# A nanobody against a Saprospirales SCP2 domain-containing protein, mutant by mutant

The target is an SCP2 domain-containing protein from Saprospirales.

Target sequence: MTTKEVLMNLPKKVSPDAIEGVNTLFHFNLDGDDGENVTVGIKDGVAYSQEGLEGEPTCVVRAKSDNLMKILKGDMNPMMAVLTGKLKISNQGEMLKYAKLFGLM

Starting nanobody, numbered sequentially rather than by an antibody scheme: EVQLVESGGGLVQPGRSLTLSCAASGFTGGFSSSGWYRQAPGKQRELVAAIDDGEKYYADSVKGRFTISRDNAKNSIYLQMNSLRPEDTALYYCARIAIISEDRFEIYWGQGTQVTVSS

Structure prediction before any mutation:
Amino acid sequence: MTTKEVLMNLPKKVSPDAIEGVNTLFHFNLDGDDGENVTVGIKDGVAYSQEGLEGEPTCVVRAKSDNLMKILKGDMNPMMAVLTGKLKISNQGEMLKYAKLFGLM
Amino acid sequence: EVQLVESGGGLVQPGRSLTLSCAASGFTGGFSSSGWYRQAPGKQRELVAAIDDGEKYYADSVKGRFTISRDNAKNSIYLQMNSLRPEDTALYYCARIAIISEDRFEIYWGQGTQVTVSS
């Protein structure tokens, strides 16, 4: 399962109650051989994913696909990744708020 | 106000050892990942070592010579630098990630402590 496929499936893993009234939009800029760009958002409480970069993001996340996959699997500490430059986050609050919701932390 | 203060730098001969300390004040919450960076004149800043909850990372250039450690009771991290070489000459910075609130983390930097390895 690729990192892109994991991100495309994230909306299926969130509880509708946990996202009621939420509006947020993430751009994932994935680098590497199998890297791609994915938008993951919640619009009026409905989560979705889309290939490519759509809309105005509230948070931009940049990482190599392999590194982000390790983070998603729990094999790499996300804060260590931030310190080492393997994970770049444009909006820390948005990341912290929604990382747990998406099962990323 | 969170402050990180490095100490322990100085001028030493090649082959000798130094211990750097980084003490945090003004913050009663937890730190997650912490690390040591260095920057030599005219060079880019590079990560030297990092630590989080028992997990440690070292740059290849310092593996086997440097050891990072953490003392939560003293709210400090340390860098033990053994077998120092002239190439280790740099300004050494402490960086620590603090979880400020549920919605916010911040990376804090110290001002740096100079390490000079020279005959």
């Amino acid at each position: 399962m690729t990192t892109k496929e994991v991100l495309m499936n994230l909306p299926k893993k969130v509880s509708p109650d946990a996202i009621e009234g939420v509006n947020t939009l993430f751009h994932f800029n994935l680098d590497g051989d199998d890297g791609e760009n994915v938008t993951v958002g919640i619009k009026d409480g409905v989560a979705y994913s889309q290939e490519g970069l759509e809309g105005e993001p509230t948070c931009v996340v940049r990482a190599k696909s392999d590194n982000l996959m390790k983070i998603l699997k729990g094999d790499m500490n996300p804060m260590m990744a931030v310190l080492t430059g393997k994970l770049k986050i444009s909006n820390q609050g948005e990341m912290l708020k929604y990382a747990k919701l998406f099962g990323l932390m | 106000e969170v402050q990180l203060v490095e100490s322990g730098g100085g001028l030493v001969q090649p082959g000798r050892s130094l211990t750097l300390s980084c003490a945090a004040s003004g913050f009663t919450g937890g730190f997650s990942s912490s690390g040591w960076y260095r920057q030599a004149p005219g060079k880019q800043r590079e990560l030297v070592a990092a630590i989080d909850d028992g997990e440690k990372y070292y740059a290849d250039s310092v593996k086997g010579r440097f050891t990072i450690s953490r003392d939560n009771a003293k709210n400090s991290i340390y860098l033990q630098m053994n077998s120092l070489r002239p190439e280790d000459t740099a300004l050494y910075y402490c960086a620590r990630i603090a979880i400020i609130s549920e919605d916010r983390f911040e990376i804090y930097w110290g001002q740096g402590t100079q390490v000079t390895v020279s005959s």

Nothing here is measured in a lab: every structure and outcome is a computed prediction.

## S33->A + D52->E

Binder S33, in CDR1, lies against target M79, M80 and L83 and hydrogen bonds to the M80 backbone. Binder D52, in CDR2, hydrogen bonds to target N77 and touches M80.

Predicted affinity improves, and both mutations carry forward. A33 keeps the same neighbors and E52 rests on target N77 and M80, but both hydrogen bonds disappear. Fit may matter more than those bonds, although neither mutation can be credited alone.

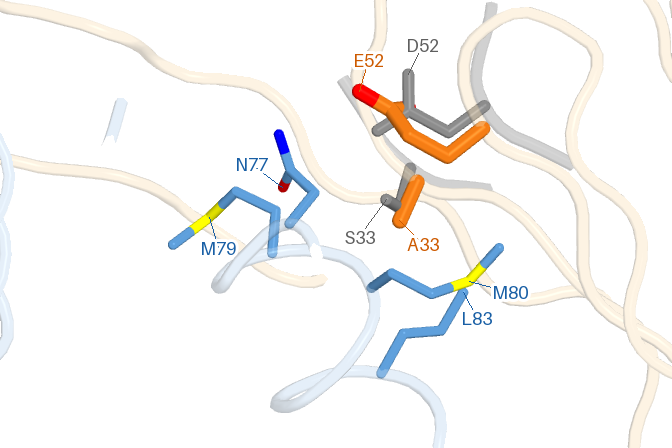
S33->A + D52->E, with old side chains in gray, new ones in orange, and target N77, M79, M80 and L83 in blue. The close-ups each come from a single predicted structure, whose polar contacts are dashed; the discussion ignores those that don't recur across predictions.

## Y57->E

Binder Y57, in CDR2, only grazes target K86.

The mutation boosts predicted binding and is kept. E57 forms a salt bridge with target K86 and touches T84, while binder E55 settles against target M80. Giving the positive lysine a negative partner is the likely reason for the gain.

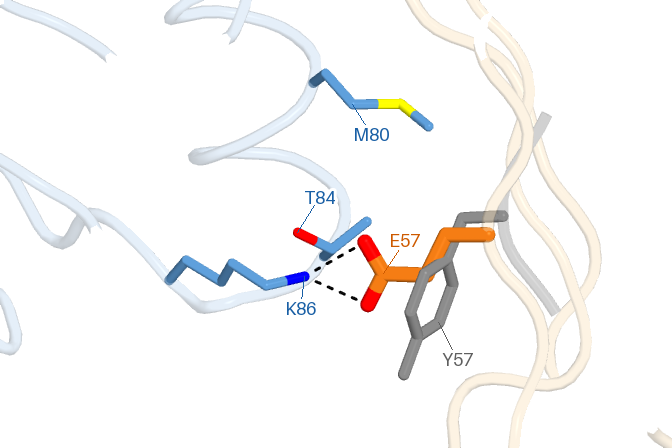
Y57->E beside target M80, T84 and K86.

## A50->I + R104->H

Binder A50, in CDR2, sits against target M80. Binder R104, in CDR3, brushes target Q92 and L96.

When this pair is modeled, the complex is greatly destabilized, so neither mutation is kept. The mutant cannot be placed reliably on the target, leaving no contacts to interpret. Isoleucine may crowd target M80, but losing the arginine could also be responsible.

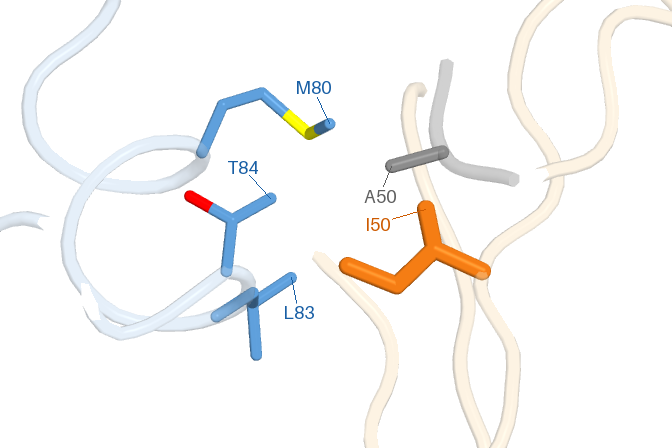
A50->I beside target M80, L83 and T84.

## A33->L + R104->K

Binder A33 nestles among target M79, M80 and L83, while binder R104 skims target Q92 and L96.

Built into the best design so far, these mutations sharply loosen predicted binding and are dropped. No trustworthy binding arrangement emerges. Leucine may overfill a space that suits alanine, or lysine may be a poor substitute for arginine despite sharing its charge.

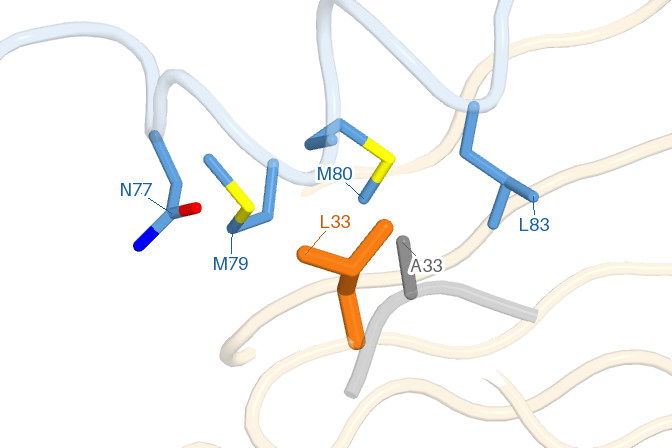
A33->L among target N77, M79, M80 and L83.

## S32->M + R104->I

Binder S32, in CDR1, contacts target M79, and binder R104 lightly touches target Q92 and L96.

Against the best design so far, this pair lowers predicted affinity and is set aside. M32 still meets target M79, while I104 grazes only target L96. The longer methionine finds no additional partner, so it may offer little in exchange for the lost arginine.

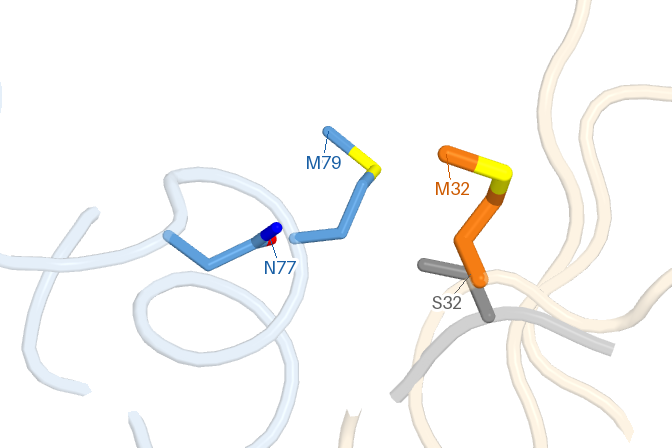
S32->M near target N77 and M79.

## G54->K + E55->Y

In the binder's CDR2, G54 has no consistent target contact, and E55 leans on target M80.

In predicted binding, this mutant is an improvement, and both mutations join A33, E52 and E57. Yet K54 finds no steady partner, and Y55 only brushes target M80. Elsewhere, binder I99 in CDR3 gains contact with target M79 and L96, while binder A33 loses target M79 and L83. The benefit may come indirectly from a shift in how the nanobody sits, and either mutation could be responsible.

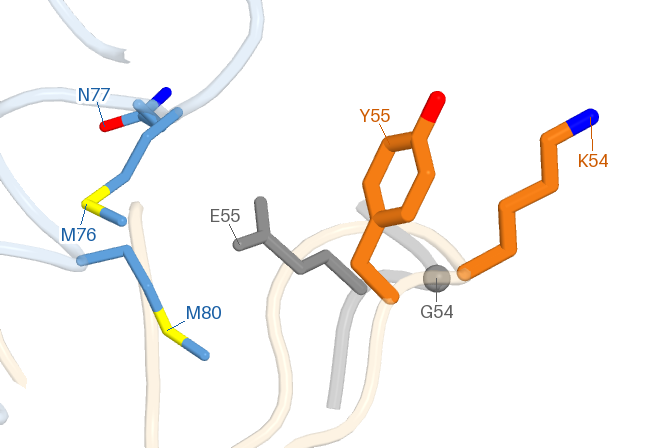
G54->K + E55->Y with target M76, N77 and M80.

## R104->S

Binder R104 makes only glancing contact with target Q92 and L96.

Predicted affinity is severely compromised, so arginine stays. S104 still grazes target L96, but binder I99 loses that residue, and binder F105 loses its backbone hydrogen bond to target Q92. Binder A33 regains target M79 and L83 without making up the loss. Because this mutation comes alone, it shows that a lightly touching position can matter greatly, perhaps by holding CDR3 in shape.

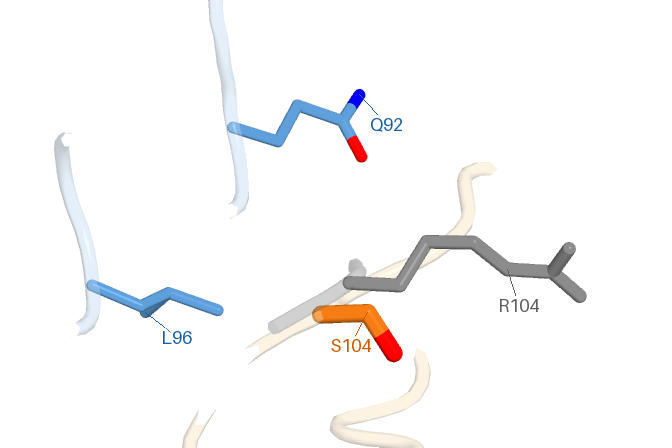
R104->S next to target Q92 and L96.

## I97->L + D103->T

In CDR3, binder I97 lies across target M79, V82 and L83, and binder D103 shares a backbone-to-backbone hydrogen bond with target G93.

This pair leaves predicted binding about where it was and is not adopted. L97 loses target L83, which binder A33 picks up. T103 keeps the hydrogen bond, which needs no particular side chain, and also presses against target G93. These small exchanges may balance out.

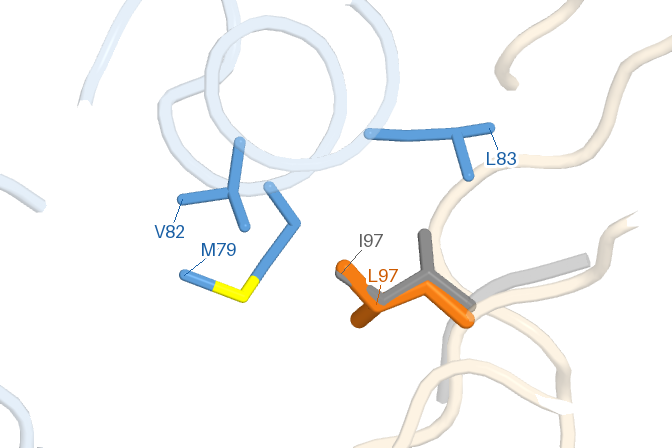
I97->L with target M79, V82 and L83.

## A33->V

In the best design so far, binder A33 rests on target M80.

With valine modeled here, the complex is strongly destabilized, and alanine stays. V33 reaches target M79, M80 and L83, but binder I99 loses target L96. The branched side chain may act as a wedge, gaining local contact while disturbing the fit of CDR3.

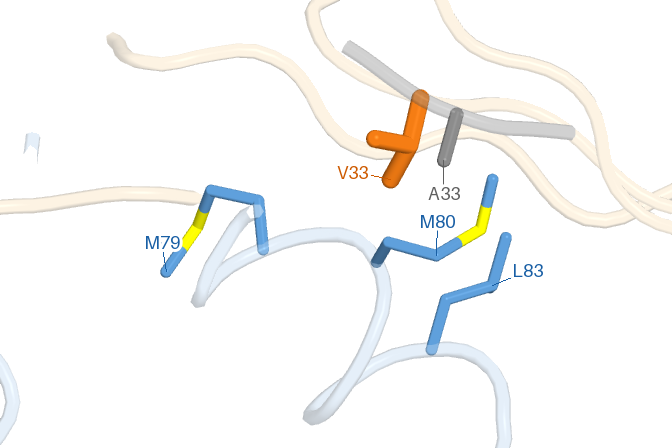
A33->V among target M79, M80 and L83.

## A33->V + A95->L

Binder A33 contacts target M80, while binder A95, at the base of CDR3, just reaches target L83.

Introduced together, the mutations loosen predicted binding and are not kept. V33 again meets target M79, M80 and L83, L95 sits against target L83, and binder E52 gains a hydrogen bond to target N77. However, binder I97 and I99 both lose target M79, and I99 also loses target L96. The drop is smaller than with valine alone, suggesting that L95 partly compensates.

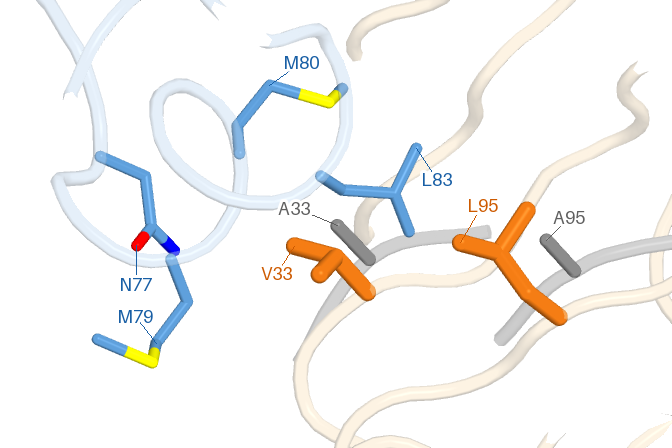
A33->V + A95->L with target N77, M79, M80 and L83.

## E52->D

Binder E52 lies against target N77 and M80. This mutation restores the starting aspartate.

Relative to the best design so far, it raises predicted affinity and carries forward. D52 touches only target M80, while binder S32 gains a backbone hydrogen bond to target N77. With the charge unchanged, the shorter side chain may leave room for that bond. The result hints that S33->A drove the first mutant's gain, though the surrounding residues have since changed.

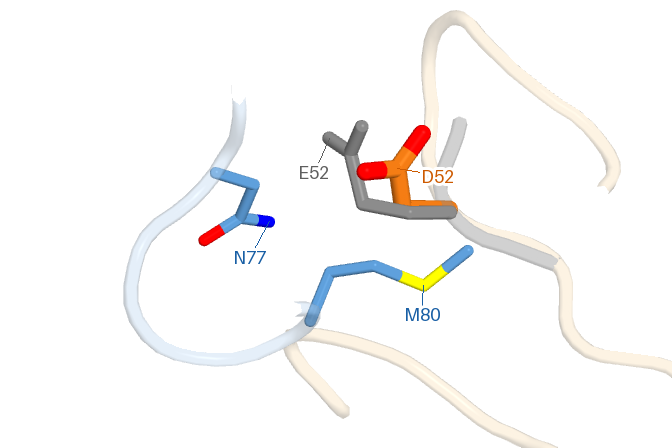
E52->D beside target N77 and M80.

## I51->E + D52->L

In CDR2, binder I51 skims target M80, and binder D52 meets it more fully.

For predicted binding, this is a large step backward, and the pair is dropped. Both positions contact target M80 much as before. Binder A33 gains target M79 and L83, and binder Y55 gains target N77, but binder S32 loses its hydrogen bond and I99 leaves target M79 and L96. Position 51 usually faces a nanobody's core, so a charge there could distort CDR2, although leucine may also contribute.

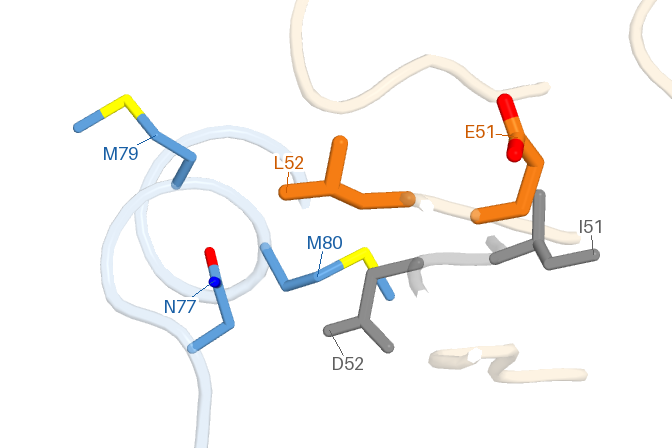
I51->E + D52->L near target N77, M79 and M80.

## I51->W + I107->F

Binder I51 has slight contact with target M80, and binder I107, in CDR3, rests on target L83.

Predicted affinity is heavily compromised, so both isoleucines stay. The new residues keep the same partners. Binder A33 gains target L83 and binder D52 gains target N77, while binder S32 loses its hydrogen bond. These shifts hardly explain so large a loss, though either aromatic ring might cause crowding.

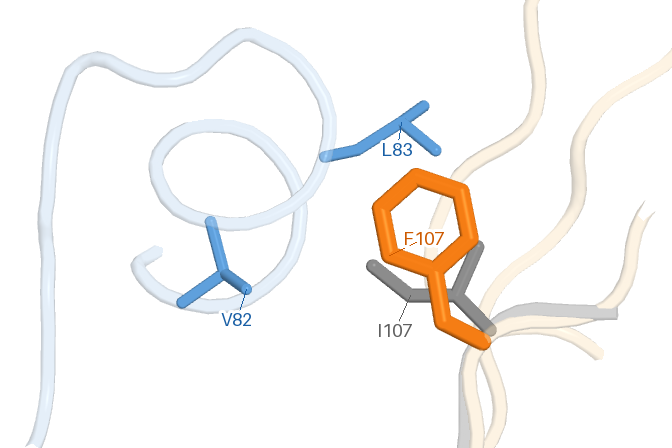
I107->F beside target V82 and L83.

## G35->D + A50->W

Binder G35, in CDR1, grazes target L83, and binder A50 abuts target M80.

These mutations greatly reduce predicted binding and are discarded. The prediction gives no dependable placement for the nanobody. A charge beside a nonpolar leucine and a large ring in place of a methyl group are both plausible causes.

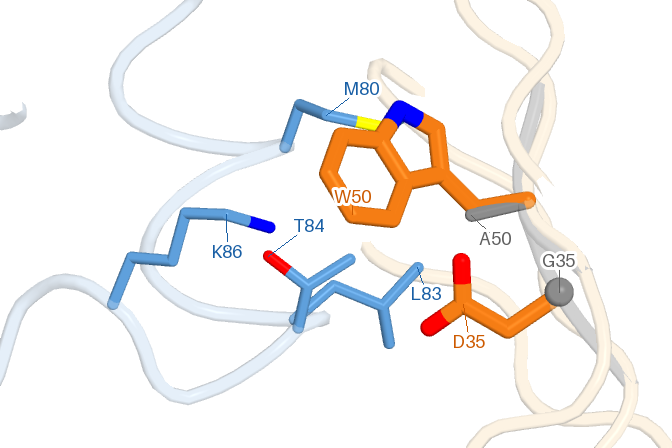
G35->D + A50->W laid onto the earlier design's pose, with target M80, L83, T84 and K86.

## I97->F + R104->V

Binder I97 spans target M79, V82 and L83, while binder R104 brushes target Q92 and L96.

The modeled complex is far less stable with this pair, and neither mutation is kept. F97 retains only target M79, V104 has no lasting contact, and binder I99 loses target M79 and L96. CDR3 appears to be unseated, whether by the ring, the missing arginine or both.

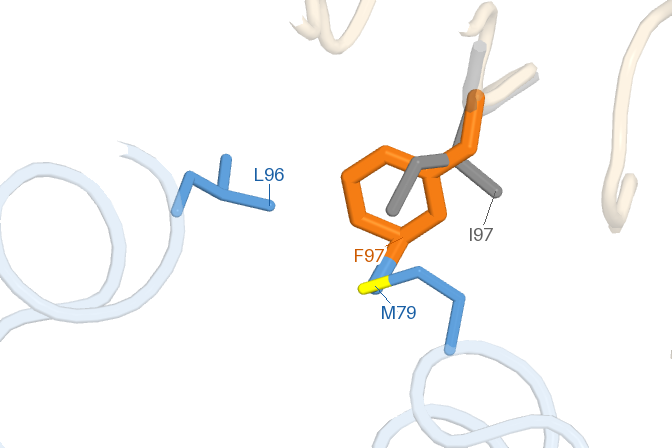
I97->F with target M79 and L96, the old binder laid onto the new pose.

## Y55->L

Binder Y55 lightly touches target D75 and M80.

Placed in the best design so far, leucine roughly preserves predicted binding, and tyrosine is retained. L55 makes the same glancing contacts, suggesting that this peripheral position does not need an aromatic ring.

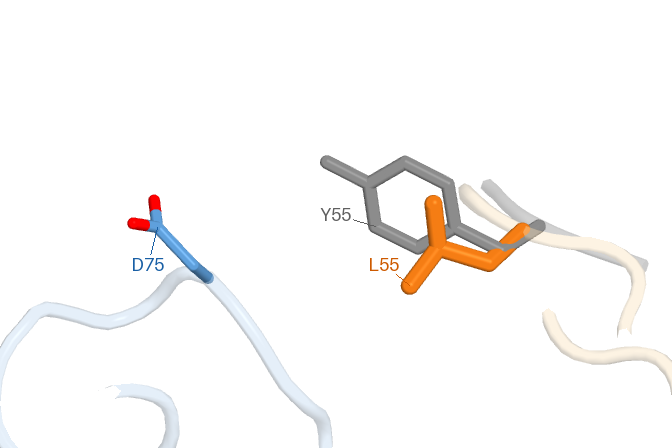
Y55->L near target D75.

## D103->T

Binder D103 hydrogen bonds to target G93, backbone to backbone.

The mutation keeps predicted affinity near baseline, and aspartate stays. T103 holds the bond and adds some packing against target G93. As in the earlier pairing with I97->L, the backbone seems to do the work, and the negative charge appears dispensable.

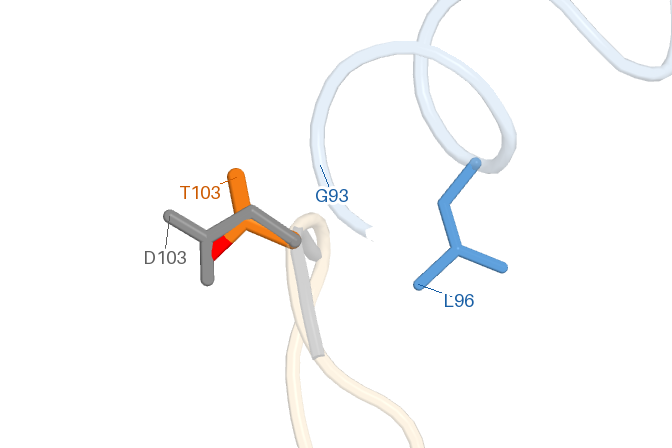
D103->T beside target G93 and L96.

## I97->L + I107->F

Binder I97 contacts target M79, V82 and L83, sharing the last of these with binder I107.

In predicted binding, this mutant falls far behind the best design so far and is dropped. L97 keeps its partners, F107 adds target V82, binder A33 gains target L83, and binder Y55 gains target D75. The contacts do not explain the loss. I107->F is the stronger suspect, since both mutants containing it fare poorly while I97->L is tolerated in another pair, but it is never tested alone.

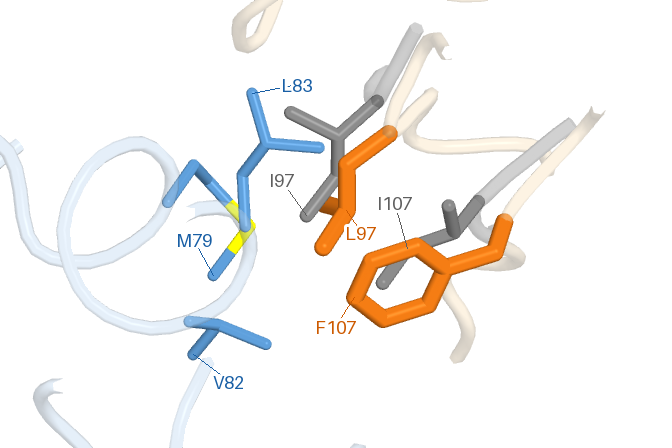
I97->L + I107->F with target M79, V82 and L83.

## The best design overall

The best design carries S33->A + G54->K + E55->Y + Y57->E, with position 52 back at aspartate. It is predicted to bind far better than the start, and its interface is modeled with confidence.

Final sequence: EVQLVESGGGLVQPGRSLTLSCAASGFTGGFSASGWYRQAPGKQRELVAAIDDKYKEYADSVKGRFTISRDNAKNSIYLQMNSLRPEDTALYYCARIAIISEDRFEIYWGQGTQVTVSS

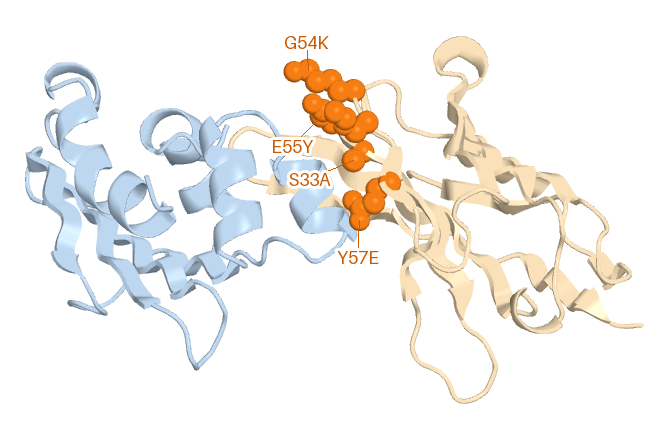
The whole final complex, with the target in pale blue, the binder in pale orange and side chains that differ from the start as orange spheres.

## What this target wants from a binder

The predictions favor a close nonpolar fit over the target's helical residues M79, M80, V82, L83 and L96. Binder I97, I99, F105 and I107 supply most of it from CDR3, while small A33 and A50 meet target M80 and framework L47 covers target T84. Contact between binder I99 and target L96 disappears in several of the poorest mutants.

Around this patch, the predictions favor glutamate at binder position 57 to pair with target K86, short aspartate over glutamate at binder position 52, and arginine at 104, probably as loop support. Hydrogen bonds involving backbone atoms link binder S32, Y37, D103 and F105 to target N77, L83, G93 and Q92, respectively. Binder K54 and Y55 help as a pair, though leucine serves about as well at 55, as does threonine at 103.

The predictions argue most directly against valine at binder position 33 and serine at 104, and every other mutant lacking R104 also loses ground. Bulk at 50, aromatic rings at 51, 97 or 107, and acidic residues at 35 or 51 look unfavorable too, though that evidence comes only from paired mutations. A larger side chain can touch more of this target and still lower predicted affinity, so judge each mutation by what happens across the whole interface.